Design review of a minibinder against an IrrE N-terminal-like domain

The binder covered a patch of beta strands and adjoining loops on a bacterial IrrE N-terminal-like domain-containing protein. The strands offered aromatic and aliphatic side chains, and the loops were rich in acidic ones. All structures here were modeled, so every effect on binding is a prediction and none was measured.

Target sequence: MTVKTVKKVDTQYATSMSRIEYYLHCRFRVPVIYGEGEESGLYHDNHQISSEDFITINSKQDKESQLHALLHEAGHVILREDGEIHRARFPKVDHNRPTVGHRVDTLREEVMAWELGKSMAKDLHIEIHAEKWHNQRSRALMKYIKWASDPKEYKA

Starting binder, 74 residues: MSRPLTLRIMLLVFKYDLERLPEEDRKRGEELLAESGTDDEEVLVKIFVDFFKSVGVKSKRAQYVIRFFEKKIQ

Structure prediction before any mutation:
Amino acid sequence: MTVKTVKKVDTQYATSMSRIEYYLHCRFRVPVIYGEGEESGLYHDNHQISSEDFITINSKQDKESQLHALLHEAGHVILREDGEIHRARFPKVDHNRPTVGHRVDTLREEVMAWELGKSMAKDLHIEIHAEKWHNQRSRALMKYIKWASDPKEYKA
Amino acid sequence: MSRPLTLRIMLLVFKYDLERLPEEDRKRGEELLAESGTDDEEVLVKIFVDFFKSVGVKSKRAQYVIRFFEKKIQ
Repeated sequence: MTVKTVKKVDTQYATSMSRIEYYLHCRFRVPVIYGEGEESGLYHDNHQISSEDFITINSKQDKESQLHALLHEAGHVILREDGEIHRARFPKVDHNRPTVGHRVDTLREEVMAWELGKSMAKDLHIEIHAEKWHNQRSRALMKYIKWASDPKEYKA
Repeated sequence: MSRPLTLRIMLLVFKYDLERLPEEDRKRGEELLAESGTDDEEVLVKIFVDFFKSVGVKSKRAQYVIRFFEKKIQ
């Protein structure tokens, strides 16, 4: 892979991330903030997305991994568009203890967020390399699976 | 999934919102941070909190982060 080819690929990822950012801004008013040193995430208080909410993306990872993380967090935003529907789907996700129900609902939301992220990529005509997507999703979900199986030993 | 607000995330939000202030306010905030001479995250967060309150920041996410920080240190 040449320097010229690497620059073109990074530009395509940046363009794709800008499309997602524009969609999130227009529909939800949710900003995306890039920064080093923290895992990517959606910051919110409620089942319903609100004007206080925001996404962070860990910029230490390569652009493709950042794109995948952004699609995943956008999936969470879509799931939370209607707070009453979100509460009905994941009634125990906001519990403050790692009960079996809390762990199961948390894992279920994570799985659905990855699926909605993939659907968003298709809808926005964003190309996804299937093997790299599956690997990143698997690693992310395994953290939750380990935590769900043994919350004393693992952190989600 | 909701993630806990760490000092690093608070700083990311604050730097994001600093860039979006009117130029006069932004320059003043940048000067305060430069003059602090510190990389201590909690001290930097405190500087941002005081500064954003002084300019009356309108960003709902910045206001939320300020409330979270002030509640946690009580």

The binder's N-terminal loop ran along target Glu38 to His44. Its first helix crossed the target's Phe54 and Ile33, and its fourth helix faced the target's Asp45 and Glu52. Each round made mutations in the template, meaning the best design so far, and was judged against it.

The first round changed isoleucine 9 to leucine and arginine 67 to tyrosine, after which predicted affinity was far lower. Binder Ile9 had nestled among target Glu38, Tyr43, Phe54 and Thr56, while binder Arg67 had formed a salt bridge with target Glu52. The variant could not be placed reliably. Either the altered branching or the lost charge could have been responsible.

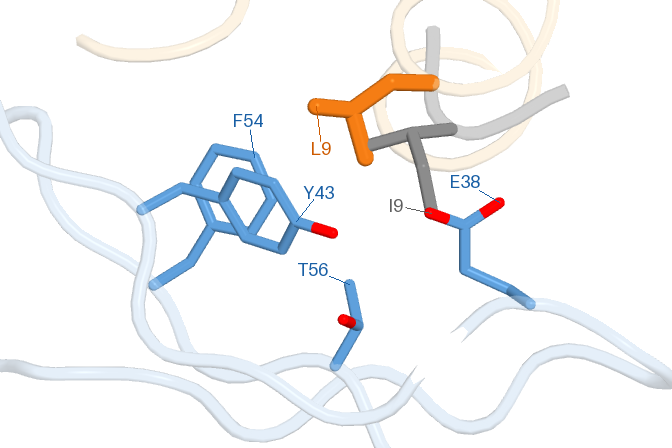
Isoleucine 9 to leucine beside target Glu38, Tyr43, Phe54 and Thr56, with the old side chain gray, the new one orange and target residues blue. The close-ups each come from a single predicted structure, whose polar contacts are dashed; the discussion ignores those that don't recur across predictions.

Changing serine 2 to alanine and arginine 61 to glutamate was expected to weaken the complex greatly. Binder Ser2 had hydrogen-bonded to the backbone of target His44, and binder Arg61 had rested against target Pro31. No dependable binding mode emerged. Removing a hydroxyl and bringing an acid toward an acidic surface were both plausible causes.

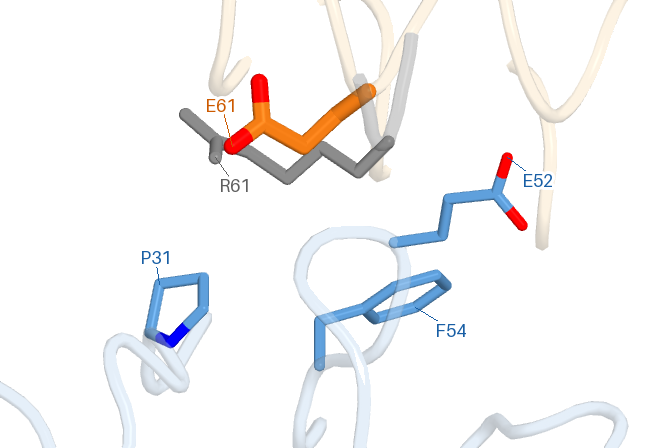
Arginine 61 to glutamate, overlaid on the earlier design's pose, with target Pro31, Glu52 and Phe54.

With arginine 3 to lysine and isoleucine 9 to valine, the binder was predicted to bind better than the template. Binder Arg3 had made a salt bridge with target Glu39, whereas Lys3 hydrogen-bonded to that residue's backbone, keeping the links to target Ser40 and Tyr43 but leaving Gly41. Binder Val9 retained target Glu38, Tyr43 and Phe54 but no longer reached Thr56, and binder Arg61 gained contact with Phe54. Smaller side chains may have let the binder settle more comfortably, though neither mutation could be credited alone. Both were carried forward.

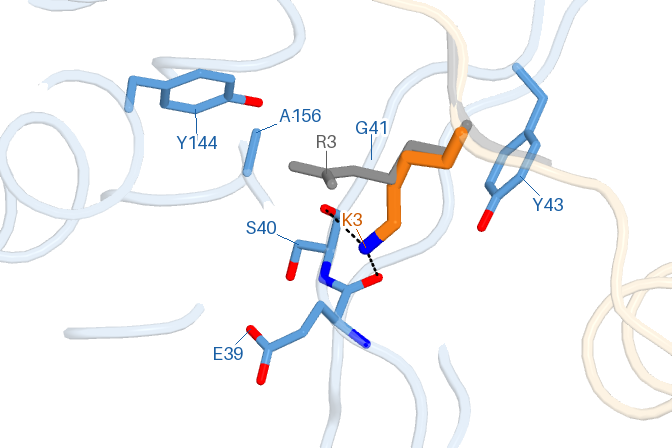
Arginine 3 to lysine with target Glu39, Ser40, Gly41 and Tyr43.

Valine 13 to tryptophan was a strongly affinity-reducing mutation in the model. Binder Val13 had sat against target Phe54, and the variant found no convincing position on the target. The large indole probably did not fit where the helix lay close to the strands.

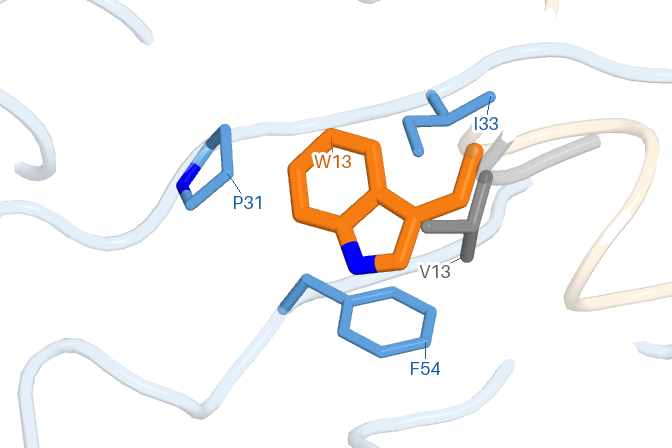
Valine 13 to tryptophan with target Pro31, Ile33 and Phe54.

When threonine 6 to glycine and tyrosine 16 to glutamine were introduced, the predicted result was severe impairment. Binder Thr6 had only grazed target Glu38 in this template, but binder Tyr16 had covered target Pro31 and Ile33. The modeled complex became unreliable. Loss of the ring over that nonpolar patch was a likely cause, although glycine could also have loosened the loop.

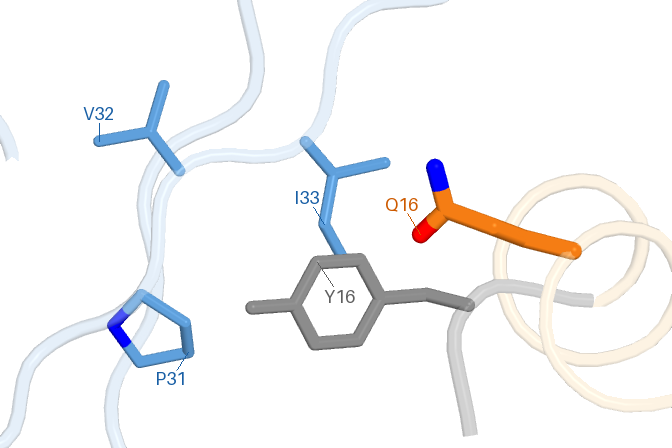
Tyrosine 16 to glutamine with target Pro31, Val32 and Ile33.

After threonine 6 to asparagine, computed affinity was lower. Binder Asn6 made a hydrogen bond to target Glu38, which the threonine had merely brushed, so the contacts did not explain the decline. Threonine may have been better at shaping the start of the first helix.

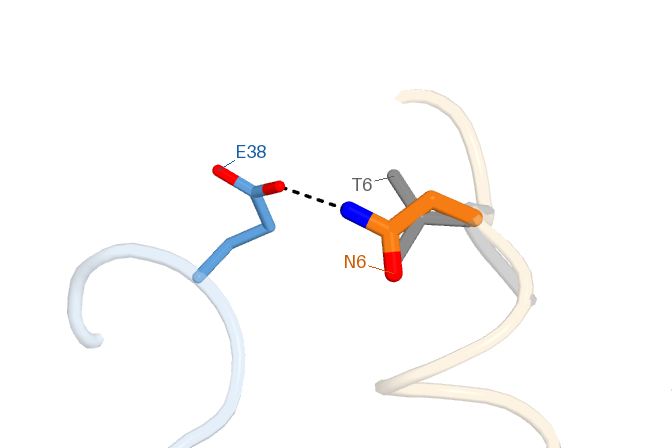
Threonine 6 to asparagine with target Glu38.

Leucine 12 to lysine was expected to weaken the complex sharply. Binder Leu12 had lain over target Gly35, where the absence of a side chain left the strand exposed. No trustworthy pose was obtained with lysine, perhaps because its charge would have been partly buried there without a partner.

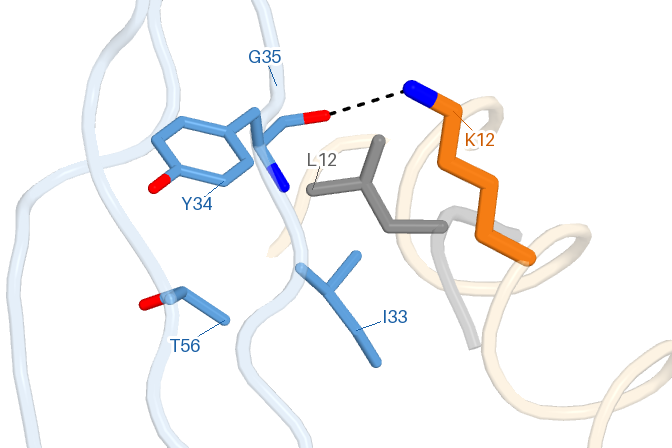
Leucine 12 to lysine with target Ile33, Tyr34, Gly35 and Thr56.

The variant carrying lysine 3 to glutamate and arginine 8 to leucine was predicted to bind far worse than the template. Binder Lys3 had bonded to the backbone of target Glu39 and Ser40, and binder Arg8 had leaned on target Glu38. The binder no longer docked consistently. The pair removed positive charge and added negative charge beside an acidic loop, which suggested repulsion without identifying the more harmful mutation.

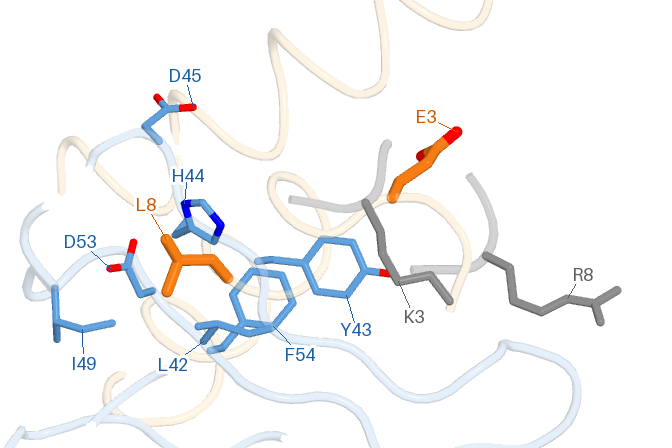
Lysine 3 to glutamate and arginine 8 to leucine, overlaid on the earlier design's pose, with target residues including Leu42, Tyr43, His44 and Asp45.

Leucine 12 to alanine was predicted to reduce affinity. Binder Ala12 gave up the contact with target Gly35 and only skimmed Ile33, while binder Lys3 lost its bond to the target's Glu39 backbone. Together with the lysine result, this suggested that position 12 needed both nonpolar character and enough reach to cover the strand.

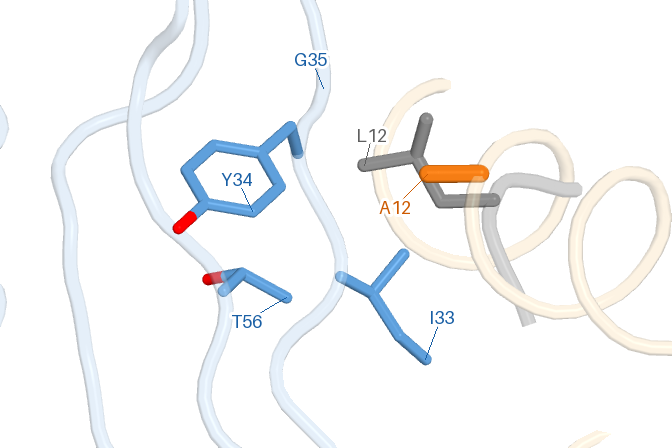
Leucine 12 to alanine with target Ile33, Tyr34, Gly35 and Thr56.

With lysine 60 to asparagine, the computed verdict was essentially no change. Binder Asn60 stayed against target Ser51 and Glu52 and added a hydrogen bond to Ser51, while binder Thr6 gained one to target Glu38. The lysine's charge therefore seemed dispensable, but the extra bonds brought no clear benefit and the template kept Lys60.

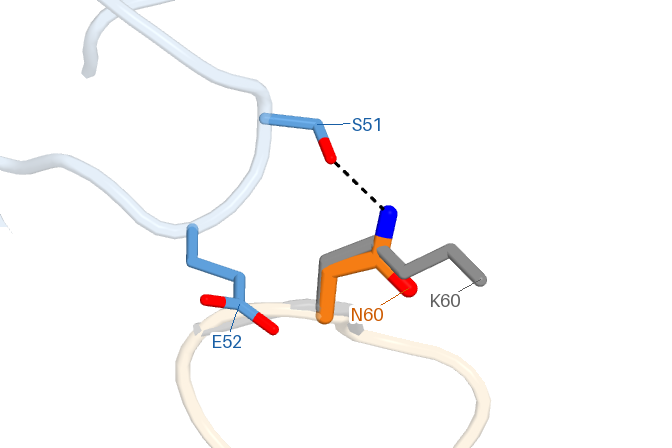
Lysine 60 to asparagine with target Ser51 and Glu52.

After leucine 5 to methionine, predicted affinity was higher. Binder Leu5 had touched target Tyr43, and the longer, more flexible methionine reached Phe54 as well. Binder Tyr64 gained contact with target Tyr43 and a bond to the His44 backbone while losing its bond to Asp45. Binder Thr6 bonded to target Glu38, whereas binder Lys3 released the Glu39 backbone and Arg61 left Phe54. Fuller packing around the target's aromatic pair probably outweighed those losses, and Met5 joined the template.

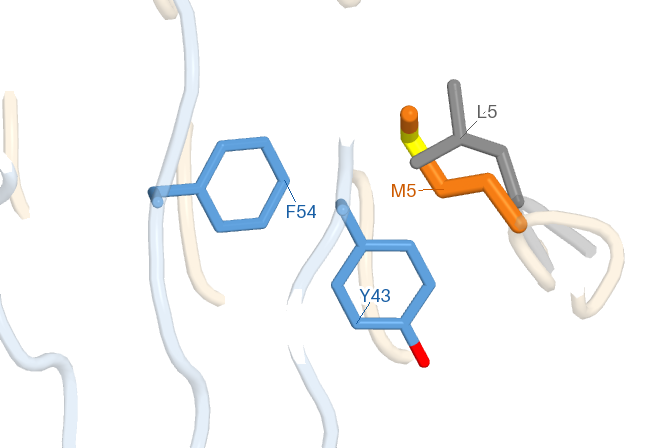
Leucine 5 to methionine with target Tyr43 and Phe54.

Tyrosine 64 to tryptophan was expected to leave binding about unchanged. Binder Trp64 covered the same target residues, Tyr43, His44, Asp45, Glu52 and Phe54, without the hydrogen bond to His44. Binder Met5 and Val65 lost touch with target Phe54, while small gains appeared elsewhere, including binder Met1 against target Tyr144. The site seemed to accept either ring, and Tyr64 stayed.

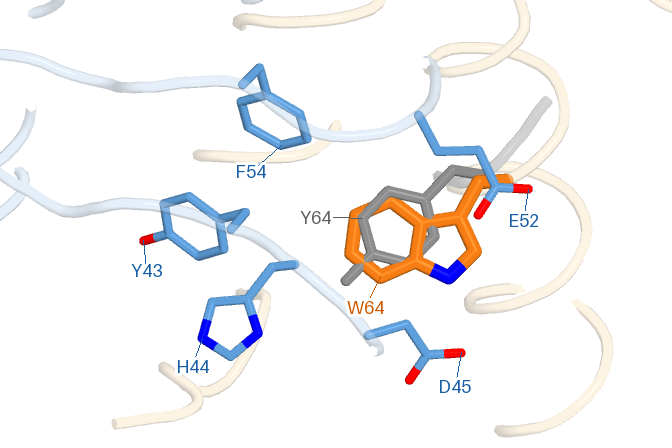
Tyrosine 64 to tryptophan with target Tyr43, His44, Asp45, Glu52 and Phe54.

With methionine 5 to tyrosine and valine 9 to glycine, the binder was computed to bind much worse than the template. Both original residues had pressed against target Tyr43 and Phe54, and the variant had no well-defined pose. A rigid ring might have crowded that pair, while glycine might have left a cavity and destabilized the helix.

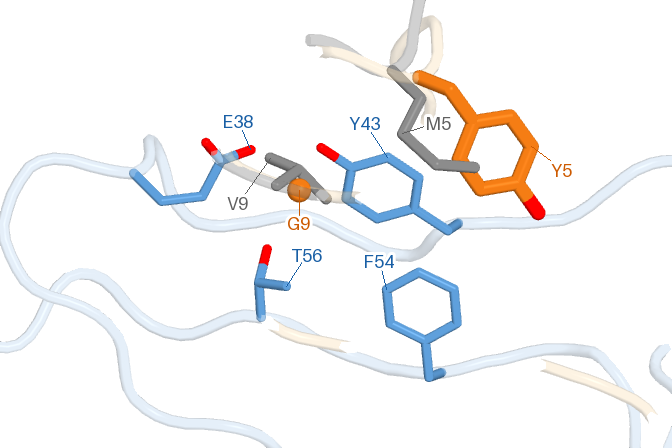
Valine 9 to glycine and methionine 5 to tyrosine with target Glu38, Tyr43, Phe54 and Thr56.

Valine 9 to isoleucine together with valine 65 to methionine greatly reduced modeled affinity. Each kept its partners, target Glu38, Tyr43 and Phe54 for binder position 9 and Phe54 for position 65. However, binder Met5 left Phe54, and binder Lys3 and Thr6 lost their bonds to target Ser40 and Glu38. New contacts with target Ile33, Glu36 and Tyr144 evidently did not compensate. The combined bulk around Phe54 may have displaced the N-terminal loop.

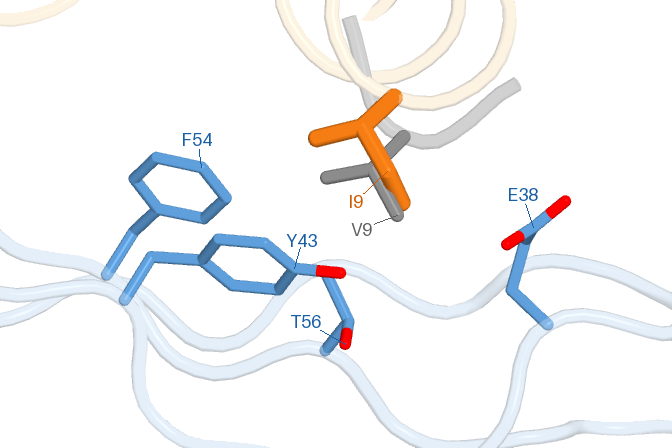
Valine 9 to isoleucine with target Glu38, Tyr43, Phe54 and Thr56.

When tyrosine 16 to glutamate and arginine 67 to alanine were introduced, the prediction was a large impairment. Binder Tyr16 had shielded target Pro31 and Ile33, and binder Arg67 had by then been bridging both Asp45 and Glu52 of the target. No credible complex was found. Each position had now been part of another heavy loss, but neither had been mutated alone.

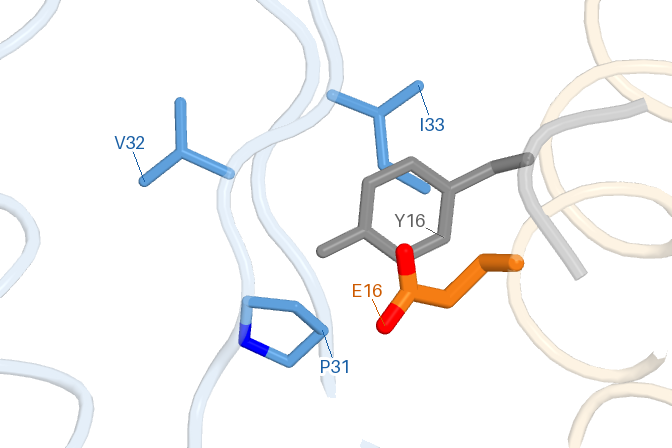
Tyrosine 16 to glutamate with target Pro31, Val32 and Ile33.

After arginine 8 to glycine, predicted affinity was about the same. Binder Gly8 hardly reached target Glu38, on which the arginine had rested, but binder Leu12 took up contact with it. Binder Lys3 lost its hold on target Ser40 and Tyr43. Arg8 remained in the template, yet appeared to contribute little, which pointed toward Glu3 as the likelier problem in the earlier charge-changing pair.

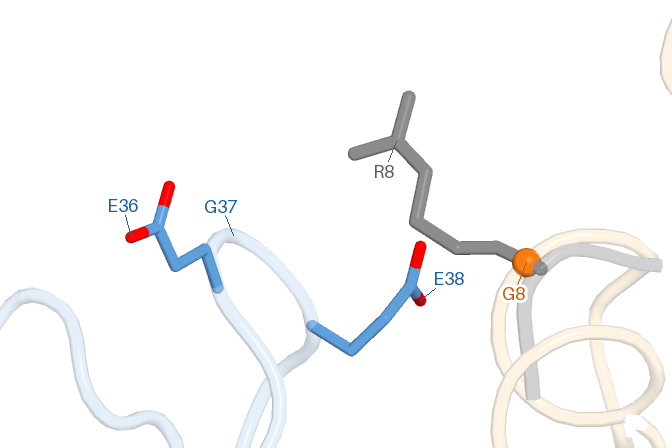
Arginine 8 to glycine with target Glu36, Gly37 and Glu38.

Methionine 5 to glycine was expected to weaken the complex substantially. Binder Gly5 lost target Tyr43 and Phe54 and only brushed Glu38. Binder Lys3 and Tyr64 also came away from Tyr43, and Lys3 from Ser40, although Tyr64 regained its bond to target Asp45. The methionine thus seemed to support its neighbors' packing as well as its own.

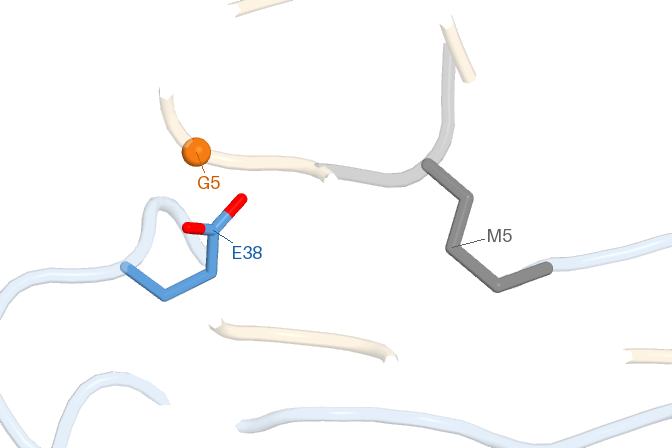
Methionine 5 to glycine with target Glu38, the old binder overlaid on the new pose.

Relative to the template, the phenylalanine 68 to lysine variant was predicted to bind better. Binder Phe68 had made no persistent contact with the target, whereas Lys68 formed a salt bridge with target Asp45, and binder Tyr64 hydrogen-bonded to the same aspartate. An idle nonpolar group had apparently given way to a charge that suited this acidic rim. Lys68 was carried forward.

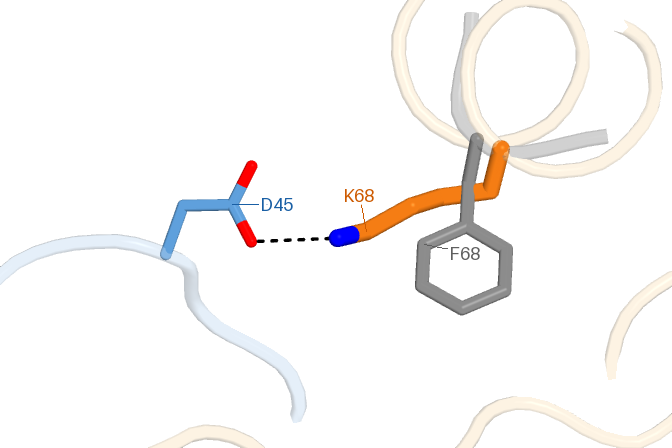
Phenylalanine 68 to lysine with target Asp45.

Arginine 61 to tyrosine was computed to be a strongly affinity-reducing mutation. Binder Tyr61 kept the contact with target Pro31, added Glu52 and Phe54, and bonded to the Ser51 backbone, as did binder Lys60. Across the interface, however, binder Ser2 let go of the target's His44 backbone, and Lys3 lost Ser40 and Tyr43. The ring may have tilted the binder, and losing a positive charge may also have mattered, as with glutamate at this position.

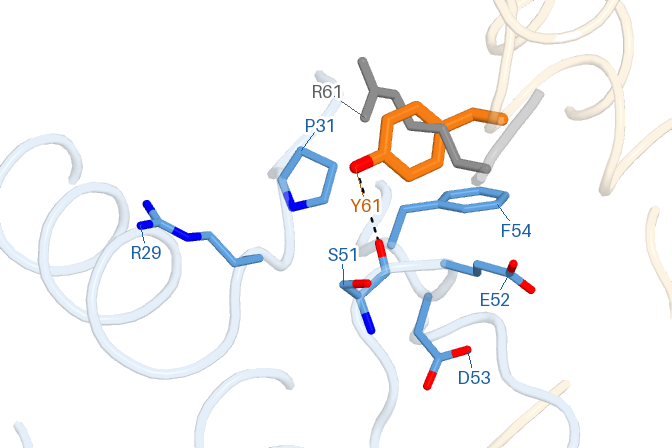
Arginine 61 to tyrosine with target Pro31, Ser51, Glu52 and Phe54.

The best design overall carried arginine 3 to lysine, leucine 5 to methionine, isoleucine 9 to valine and phenylalanine 68 to lysine. It was predicted to bind far better than the starting binder, with a confidently modeled interface in which binder Lys3 formed a salt bridge with target Glu39.

Final binder: MSKPMTLRVMLLVFKYDLERLPEEDRKRGEELLAESGTDDEEVLVKIFVDFFKSVGVKSKRAQYVIRKFEKKIQ

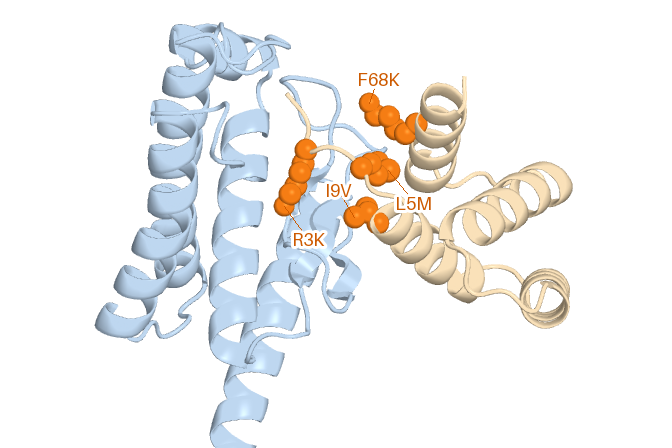
The whole final complex, with the target pale blue, the binder pale orange and side chains that differ from the start as orange spheres.

The predictions favored a closely fitted nonpolar center over target Tyr43 and Phe54, with methionine at binder position 5, compact valines at 9, 13 and 65, and tyrosine or tryptophan at 64. Beside it they favored Leu12 over target Gly35 and Tyr16 over Pro31 and Ile33. At the acidic rim they favored binder Lys68 and Arg67 facing Asp45 and Glu52, Lys3 near Glu39, and retention of Arg61, Thr6 and Ser2. Support for the choices at 2, 3, 9, 16, 65 and 67 came only from paired mutations, while positions 8 and 60 tolerated the replacements tried.

The models disfavored added bulk around target Phe54, stripping the side chain from binder position 5, a charged or small residue at 12, and variants that brought new acids to the interface. Extra hydrogen bonds or contacts alone did not ensure better predicted binding, particularly when the binder's N-terminal loop lost its grip in exchange.